A phenylalanine, set on a strand directly after a glutamate, is the most distinctive residue of the surface considered here. It belongs to the target, a MazF family transcriptional regulator from Pseudonocardiales, and the binder is an antibody Fv. All the structures and binding outcomes that follow are model outputs, and none has been measured.

Target sequence: MRRGEVWRYRSVIEREGRSPLRLILSADSLIASSSVPTVYGAHFADTDPQSLVAVRVGEFGWANLVEIDRPLRSRLIERVGEATTVEMEQIDNALRATFEL

Starting Fv: VH: DVQLQESGPSLVKPSQTLSLTCSVTGDSLTGFYWSWIRKFPGNRLEYMGYVSYDGGTYYNPSLKSRISITRDTSKNQYYLDLNSVTTEDTATYYCANSILSYWGQGTLVTVSA VL: DIVLTQSPATLSVTPGNSVSLSCRASQSVESHLHWYQQKSHESPRLLIKYADTRASGIPSRFRGRGRGTRFRLSINSVETEDFGMYFCQQSYNRPSTFGGGTKLEIK

The predicted pose of the binder on its target:
């Protein structure tokens, strides 16, 4: 698992219309830490949220940086893809805007 | 285990609509993205489009205005409609998950007068 | 659309020998290049995802490498079950596109 990968997430309760995907946002050094059972992930939307902090990632939809959560690693069941370098640059800019950094 | 199966007519006349069904078992349509692909005589593959987990669609621009992909989540089935077909639409049609890790067995559709 | 050019079109090999198949993209696809096998009367089978990662259940004799515009699929010690068509596919830009294929056949 590395920053910028897209993983399939199995929630406790499946809900219609909710994305089964997470974009991994945690730094690789934190992902490598065995003492941390969670990672930071962004939710996807299938329709453009028309937000300055939403970024299109390939065919996976719009990574929405106002919807960040901390999934358990054990619920991230399958790596399904990864963002391009250009897309991750846009994600980084969206994170800076979201957190005013 | 995920399984996909195509069904529909094997022969369609020119100018008609080609309509196919994909039945999915072992996974839910609301759990991922679901695709149609076709293979022409001569081994050329074409990605046709997908339907997403919440019903959004993407269509290959080469097929736009002629293609429609819809779904019925209660039956766990999704559908391909291709309008105004010609003999050039003769192909084997596959359904697959959008990362193309699970494929149906394919169905040959011949467009002939 | 991103054009993928596969070479050679046909590759004849004696079982036990090793081969390498080529896929060239018209522009960079980074690592977003995947390989499929299709035997006669079968559906395509995913072999390699993201240039170098074997799909589940794929034998270790299949190896992928490359980045950008140039990619290769290697098959070490070809077995009789390996004969058939091989396709590359890119998922970098929409629409996703496929190469024209390489036919691997017995010499």
């Amino acid at each position: 698992m590395r920053r910028g990968e897209v993983w399939r997430y199995r929630s406790v309760i499946e809900r219609e219309g909710r994305s089964p995907l997470r974009l991994i946002l945690s730094a690789d050094s934190l992902i490598a830490s065995s003492s941390v059972p969670t990672v930071y992930g962004a939710h996807f939307a299938d329709t453009d949220p028309q937000s300055l902090v939403a970024v299109r990632v390939g065919e996976f939809g719009w990574a929405n940086l106002v919807e960040i959560d901390r999934p358990l690693r054990s619920r991230l069941i399958e790596r399904v893809g990864e963002a391009t370098t250009v897309e991750m640059e846009q994600i980084d800019n969206a994170l800076r805007a979201t957190f005013e950094l | 285990d995920v399984q996909l199966q195509e069904s529909g007519p094997s022969l369609v006349k020119p100018s008609q609509t080609l309509s196919l069904t994909c039945s999915v078992t072992g996974d839910s349509l609301t759990g991922f993205y679901w695709s149609w692909i076709r293979k022409f005589p001569g081994n050329r593959l074409e990605y046709m489009g997908y339907v997403s987990y919440d019903g959004g669609t993407y269509y290959n621009p080469s097929l736009k205005s002629r293609i429609s992909i819809t779904r019925d989540t209660s039956k766990n089935q999704y559908y391909l409609d291709l309008n105004s077909v010609t003999t050039e639409d003769t192909a084997t049609y596959y359904c697959a998950n959008s990362i193309l890790s699970y494929w149906g067995q394919g169905t040959l559709v011949t467009v002939s007068a | 659309d991103i054009v993928l050019t596969q070479s050679p079109a046909t590759l004849s090999v004696t079982p036990g020998n090793s081969v390498s198949l080529s896929c060239r993209a018209s522009q960079s696809v980074e690592s977003h290049l995947h390989w499929y096998q299709q035997k006669s009367h079968e559906s395509p089978r995913l072999l390699i995802k993201y240039a170098d990662t074997r799909a589940s259940g794929i034998p270790s004799r299949f190896r992928g490498r490359g980045r950008g515009t140039r990619f290769r699929l290697s098959i070490n010690s070809v077995e009789t079950e390996d004969f058939g068509m091989y396709f590359c596919q890119q998922s970098y830009n929409r629409p996703s596109t496929f190469g024209g294929g390489t036919k691997l056949e017995i010499k």

HC and LC mark the antibody's heavy and light chains, each numbered sequentially rather than by an antibody convention. Every round mutates the working design, the best one so far, and is compared with it. The starting Fv fills that role first, although the model cannot place it on the target with confidence.

Round 1 combines HC S52Y/I99D with LC E30D/Y50W, and the variant is predicted to bind more weakly. The mutations enlarge side chains in CDR-H2 and CDR-L2, put a charge in CDR-H3 and shorten an acid in CDR-L1. Neither design has a reliable pose, so contacts cannot explain the loss.

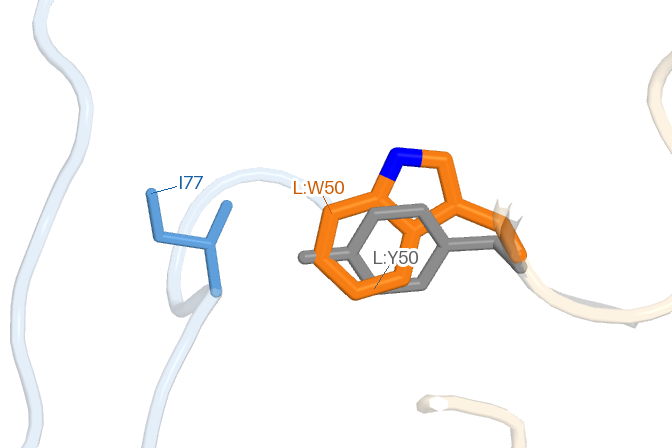
LC Y50W near target I77, with the old binder laid onto the new pose; in the close-ups the old side chain is gray, the new one orange and target residues blue. Dashes in these pictures mark polar contacts in a single prediction; the text counts only contacts that most of the models share.

In round 2, HC G31T is predicted to weaken binding. Threonine restricts the CDR-H1 backbone more than glycine does, but with the placement still uncertain, there is no telling whether this matters.

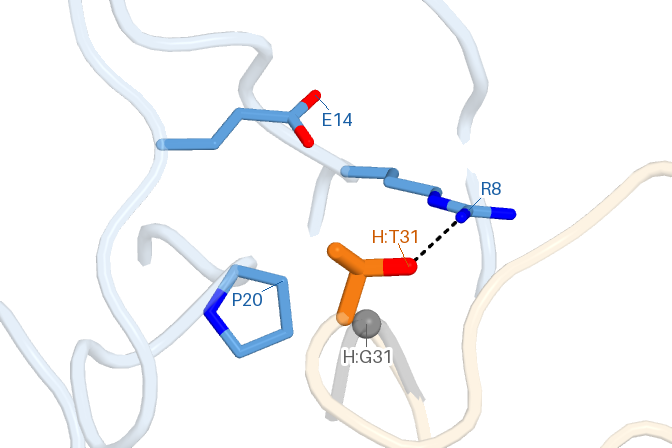
HC G31T with target R8, E14 and P20.

Round 3 tries HC D27T/Y50L/G55I with LC S91D, and predicted binding is weaker. An acid leaves CDR-H1, another enters CDR-L3, and CDR-H2 gains aliphatic side chains. No dependable interface emerges to show which change is responsible.

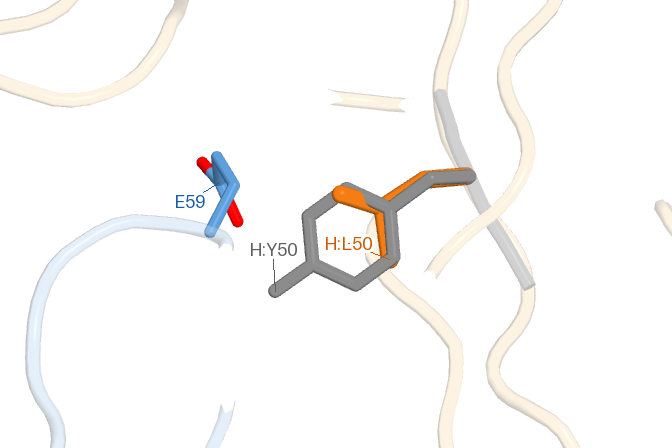
HC Y50L near target E59, with the old binder laid onto the new pose.

The round 4 variant, HC T30K/Y53F/G56N with LC E30N, is expected to bind more weakly. It adds a positive charge and removes a negative one, along with a tyrosine hydroxyl and a glycine. Its pose is also unresolved, and the starting Fv remains the working design.

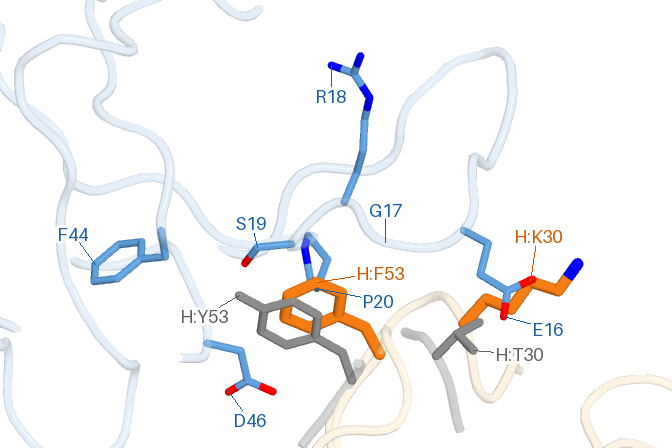
HC Y53F and T30K with target E16, G17, R18, S19, P20, F44 and D46.

Round 5 makes the single mutation HC D54G, which is predicted to bind far more tightly. The Fv now has a confident pose, in which the backbone of HC G54, in CDR-H2, hydrogen bonds to target D46. An aspartate here would probably repel that acid, whereas glycine lets the loop approach and may also ease its turn. The mutation is carried forward into the working design.

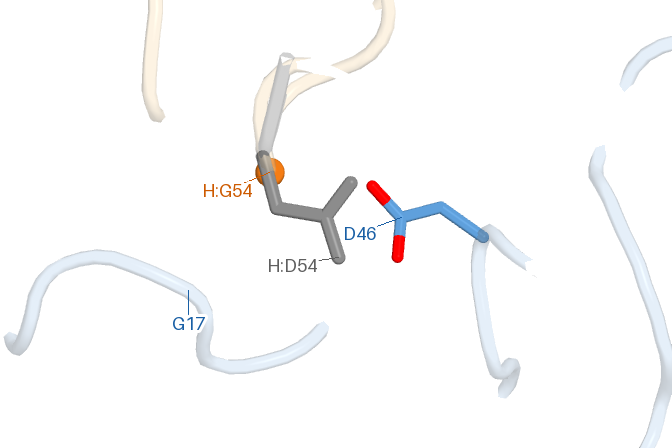
HC D54G with target G17 and D46.

With HC Y33K and LC E30S/H32R/R94W in round 6, the design is predicted to bind far more weakly. In the working design, HC Y33 rests against target L21 and F60 and hydrogen bonds to the F60 backbone. LC E30 hydrogen bonds to target T85, LC H32 lies against target E82 and T84, and LC R94 touches target E59. The variant loses its defined pose. Lysine seems a poor fit for a hydrophobic patch, but any of these mutations could be at fault.

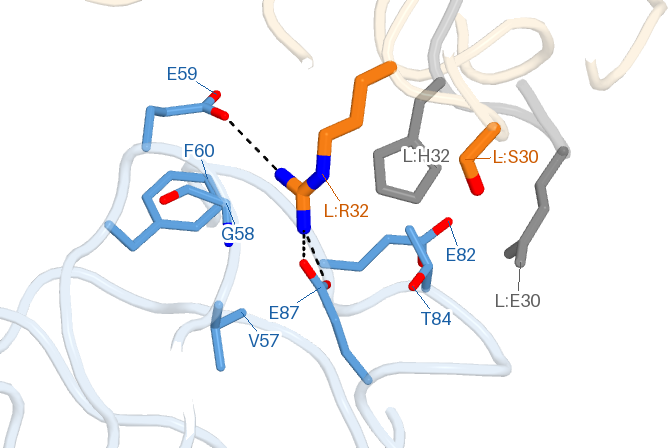
LC H32R and E30S with target V57, G58, E59, F60, E82, T84 and E87.

Round 7 introduces HC Y33H/I99P and LC T53S/R94Y, and the model predicts weaker binding. HC H33 keeps a ring against target F60 and bonds to the nearby backbone, but gives up target L21. In CDR-H3, HC I99 covers target F60 and V80, while proline reaches only V80. LC S53 gains a hydrogen bond to target R79, and LC Y94 still touches target E59. HC F32 also loses target L21 and V80, so thinner hydrophobic packing is a plausible cause.

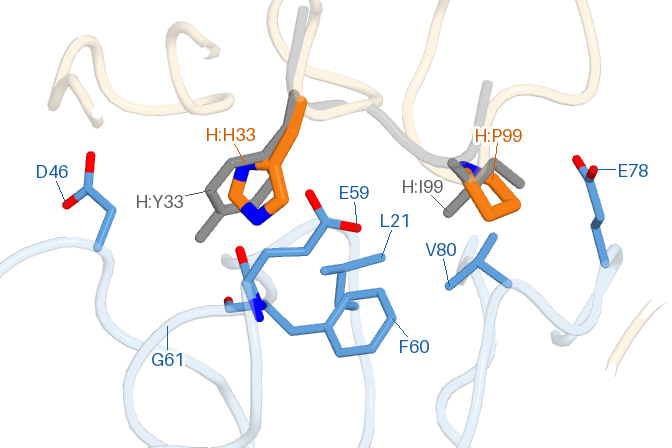
HC Y33H and I99P with target L21, D46, E59, F60, G61, E78 and V80.

In round 8, HC G31D/Y50W/Y53W/I99T leaves predicted binding about the same. HC D31 retains the backbone hydrogen bond to target R8. HC W53 lies along the target loop from R18 to P20, as the tyrosine does, but lacks its bonds to the backbone of target F44 and D46. HC W50 loses a bond to target R56, and HC T99 loses contact with target F60. New backbone bonds from HC G55 and G56 to target D46 may offset these losses. The working design is unchanged.

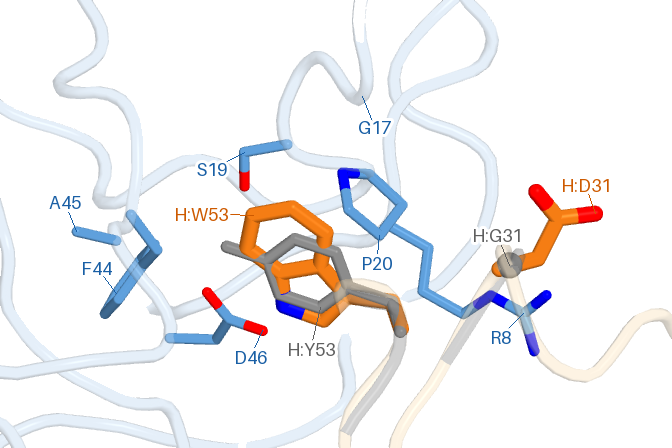
HC Y53W and G31D with target R8, G17, S19, P20, F44, A45 and D46.

Round 9 pairs HC Y53H/S98N with LC Y50H/R94G, and predicted binding is far weaker. HC Y53 normally spans target G17 to P20 and reaches D46, while LC Y50 lies on target G81 and E82. HC S98 only grazes target E59, which LC R94 also touches. The model can no longer settle on a pose. Shrinking an interface tyrosine on each chain may remove too much support, though the round cannot separate the mutations.

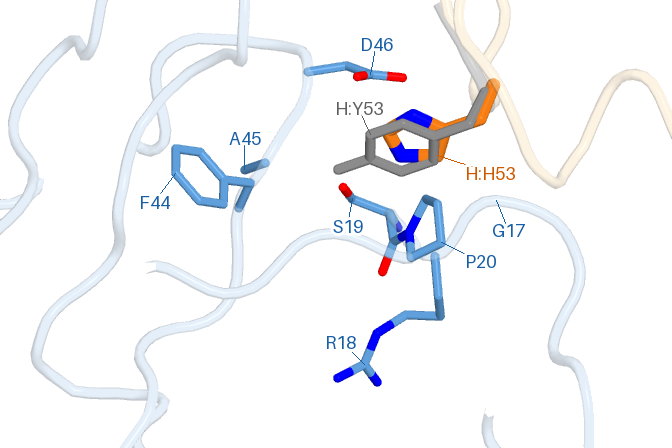
HC Y53H with target G17, R18, S19, P20, F44, A45 and D46.

LC Y50N, alone in round 10, is predicted to bind more weakly. The CDR-L2 tyrosine covers target G81 and E82 and hydrogen bonds to the E82 backbone, whereas asparagine makes no lasting contact. Glycine leaves a strand open to a flat ring, and the small amide is probably too short to use that surface.

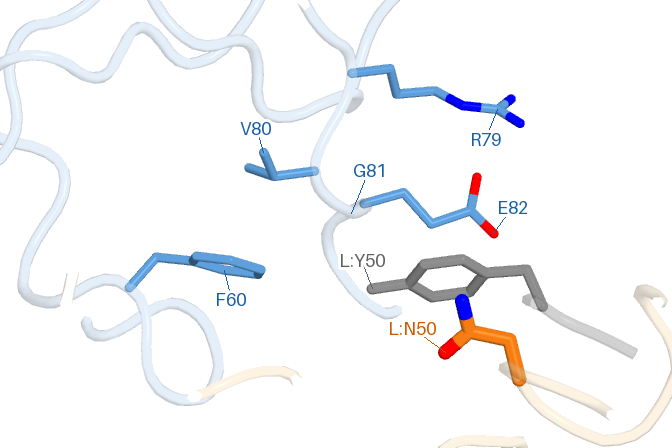
LC Y50N with target F60, R79, V80, G81 and E82.

Round 11 tests HC Y50H, with essentially no change in predicted binding. This CDR-H2 position trades a hydrogen bond to target R56 for packing against target E59, and HC G55 and G56 gain backbone bonds to target D46. The bond to R56 therefore looks replaceable. The working design keeps its tyrosine.

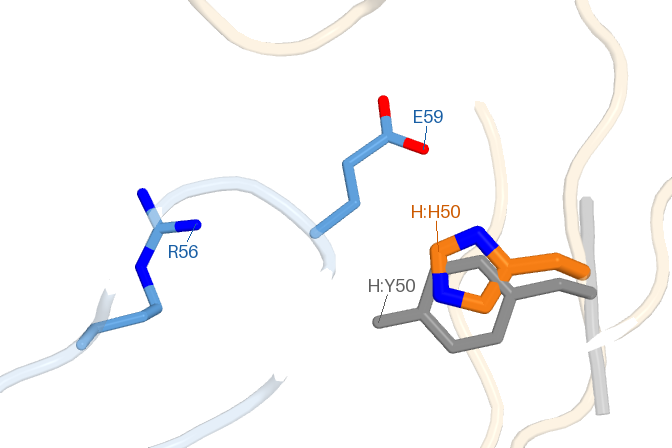
HC Y50H with target R56 and E59.

The round 12 mutation, HC Y53R, is predicted to weaken binding. Arginine forms a salt bridge with target D46 but abandons the loop from target G17 to P20. The pose shifts, and although LC K49 gains a salt bridge with target E78, HC D27, G31 and F32 all lose their hold on target R8. The new charge pairs apparently cannot replace a broad ring that seats the heavy chain.

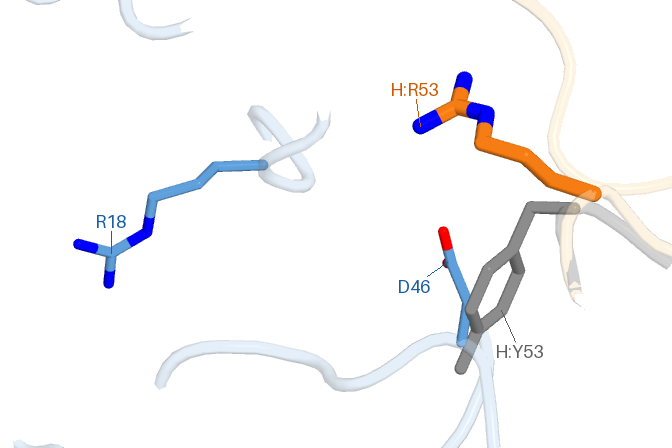
HC Y53R with target R18 and D46, the old binder laid onto the new pose.

Round 13 brings LC R94L, and the design is predicted to bind more tightly. The arginine in CDR-L3 packs against target E59 but also sits close to the positive charge of target R56. Leucine preserves the packing and presumably relieves the repulsion. HC G55 and G56 gain backbone bonds to target D46, but those also appear in rounds with no net gain, so charge is the likelier explanation. LC L94 joins HC G54 in the working design.

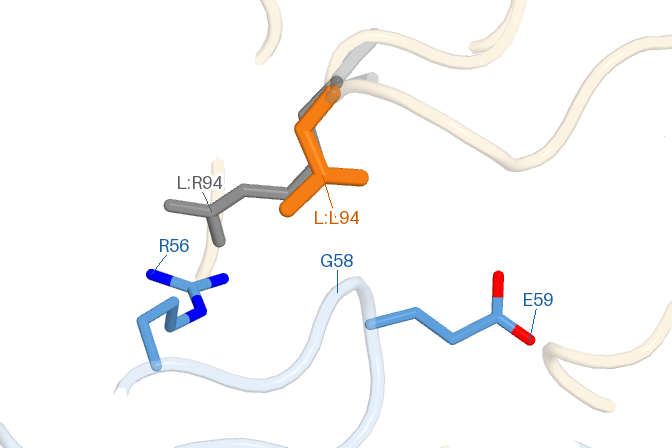
LC R94L with target R56, G58 and E59.

In round 14, LC Y50R gives weaker predicted binding. Arginine still touches target E82, but loses the tyrosine's contact with target G81 and its backbone hydrogen bond, and brings a positive charge close to target R79. LC H32 also loses a bond to the target E82 backbone. Together with the asparagine result, this suggests that the position needs a flat, uncharged side chain as well as reach.

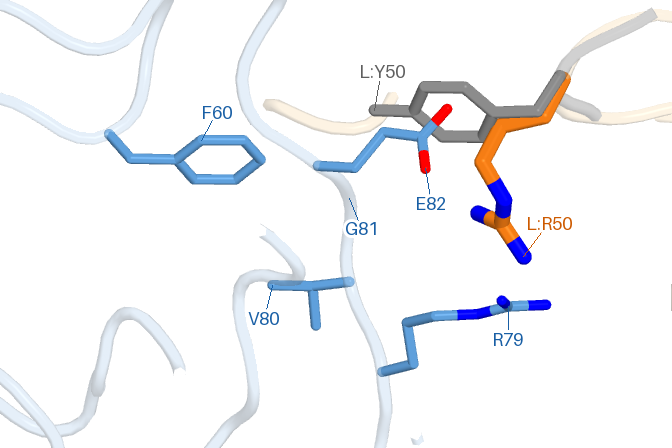
LC Y50R with target F60, R79, V80, G81 and E82.

Round 15 combines HC D27W/Y33I/I99R with LC Y92H and is predicted to bind far more weakly. HC W27 forfeits the salt bridge to target R8, and HC I33 merely brushes target E59 and F60. HC R99 gains a salt bridge with target E78 but leaves F60, while LC H92 stays against target T84. HC F32 loses target L21 and V80 as well. The stripped hydrophobic patch and the lost R8 pairing probably both contribute.

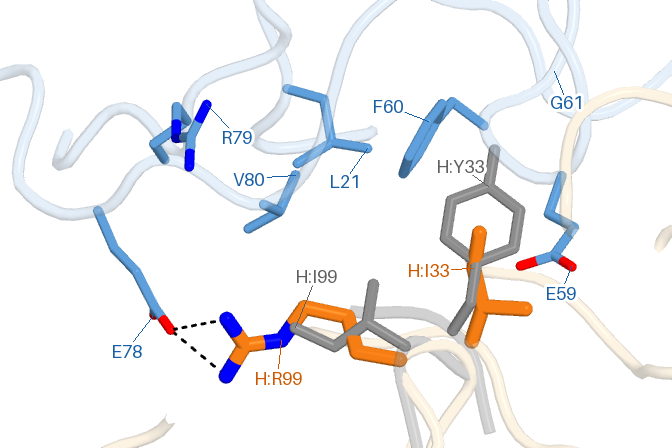
HC Y33I and I99R with target L21, E59, F60, G61, E78, R79 and V80.

For LC Y92P in round 16, predicted binding is much as before. Proline packs against target T84 just as the CDR-L3 tyrosine does, and LC E30 picks up a hydrogen bond to the target V86 backbone. An aromatic ring seems unnecessary here, but the mutation offers no clear gain and is not kept.

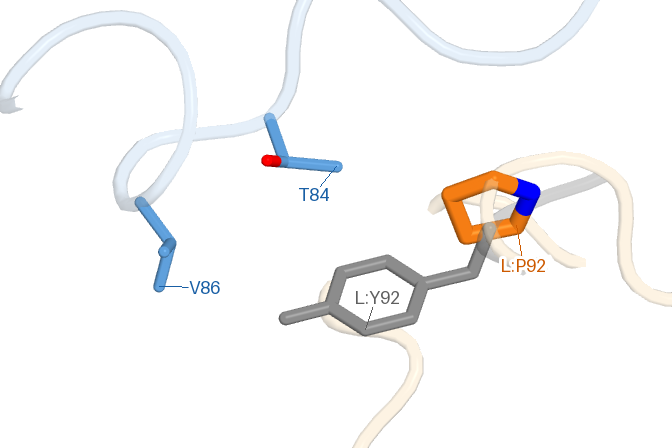
LC Y92P with target T84 and V86.

Round 17 places LC Y92L at the same position, and this variant is predicted to bind far more weakly. Leucine also touches target T84, so the local contacts do not explain the difference. The losses lie on the other chain, where HC Y50 releases target R56 and E59 and HC G55 releases target D46. A branched side chain might disturb the seating of the Fv in a way that neither ring does, but that is conjecture.

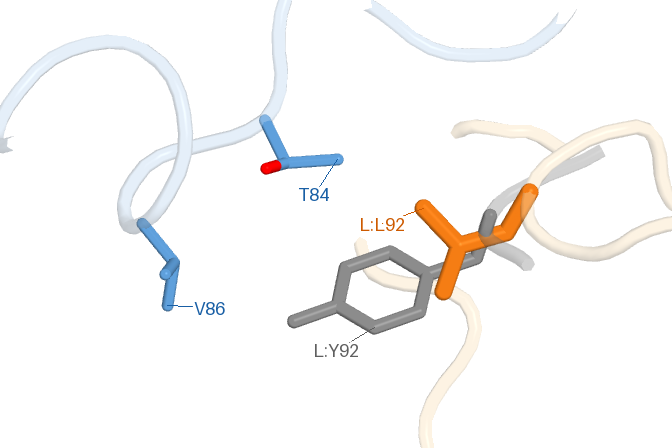
LC Y92L with target T84 and V86.

Round 18 applies HC Y33H/S52T/G56N/S101R, which is predicted to bind more tightly. HC H33 stays on target F60, gives up L21 and moves its hydrogen bond from the backbone of F60 to that of E59. HC T52 preserves the serine's bond and packing with target D46. HC N56 bonds to D46, as the glycine backbone does, and adds packing against target D46 and T47. HC S101 has no stable partner, whereas arginine reaches from CDR-H3 to form a salt bridge with target E78 and a hydrogen bond to the R79 backbone.

The added contacts plausibly explain the gain, but no mutation is isolated. HC Y33H and G56N each appear earlier in combinations with weaker predicted binding, so their value may depend on their neighbors. The whole set is carried forward.

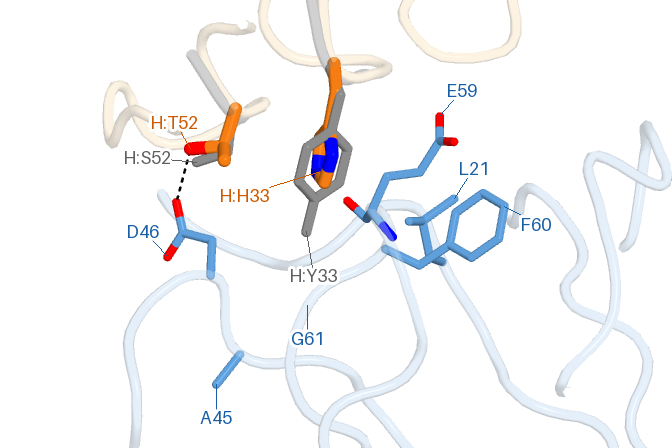
HC Y33H and S52T with target L21, A45, D46, E59, F60 and G61.

The best design overall is thus HC Y33H/S52T/D54G/G56N/S101R with LC R94L. It has a confident modelled interface and is predicted to bind far more tightly than the starting Fv.

Final Fv: VH: DVQLQESGPSLVKPSQTLSLTCSVTGDSLTGFHWSWIRKFPGNRLEYMGYVTYGGNTYYNPSLKSRISITRDTSKNQYYLDLNSVTTEDTATYYCANSILRYWGQGTLVTVSA VL: DIVLTQSPATLSVTPGNSVSLSCRASQSVESHLHWYQQKSHESPRLLIKYADTRASGIPSRFRGRGRGTRFRLSINSVETEDFGMYFCQQSYNLPSTFGGGTKLEIK

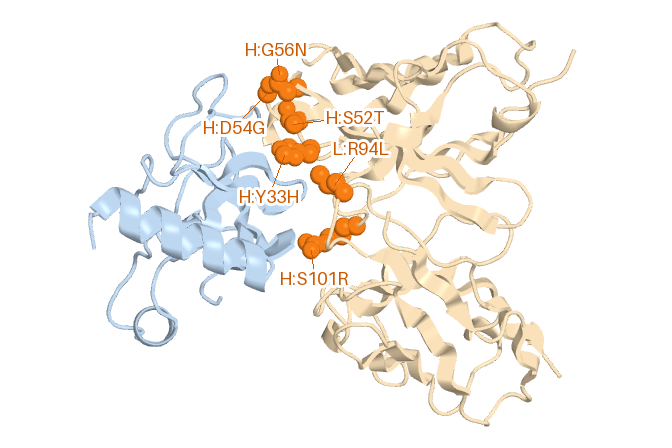
The whole final complex, with the target pale blue, the binder pale orange and side chains that differ from the start as orange spheres.

Against this target, the predictions favor a heavy chain that covers the hydrophobic patch of target L21, F60 and V80, using rings at HC 32 and 33 and isoleucine at HC 99. They favor surrounding target D46 with uncharged hydrogen-bonding groups, with glycine at HC 54 as the best-supported choice and threonine and asparagine at HC 52 and 56 in the best combination. A large aromatic at HC 53 suits the target loop from R18 to P20.

On the light chain, the predictions favor tyrosine at LC 50 over target G81 and E82, leucine at LC 94 against target E59, and tyrosine or proline at LC 92 beside target T84. Complementary charges complete the modelled interface, with HC D27 meeting target R8 and HC R101 meeting target E78, though neither pairing is tested alone.

The predictions disfavor an acid at HC 54 near target D46, arginine at LC 94 or LC 50 near target R56 or R79, a short amide at LC 50 and leucine at LC 92. They also weigh against gaining a salt bridge at the cost of established packing.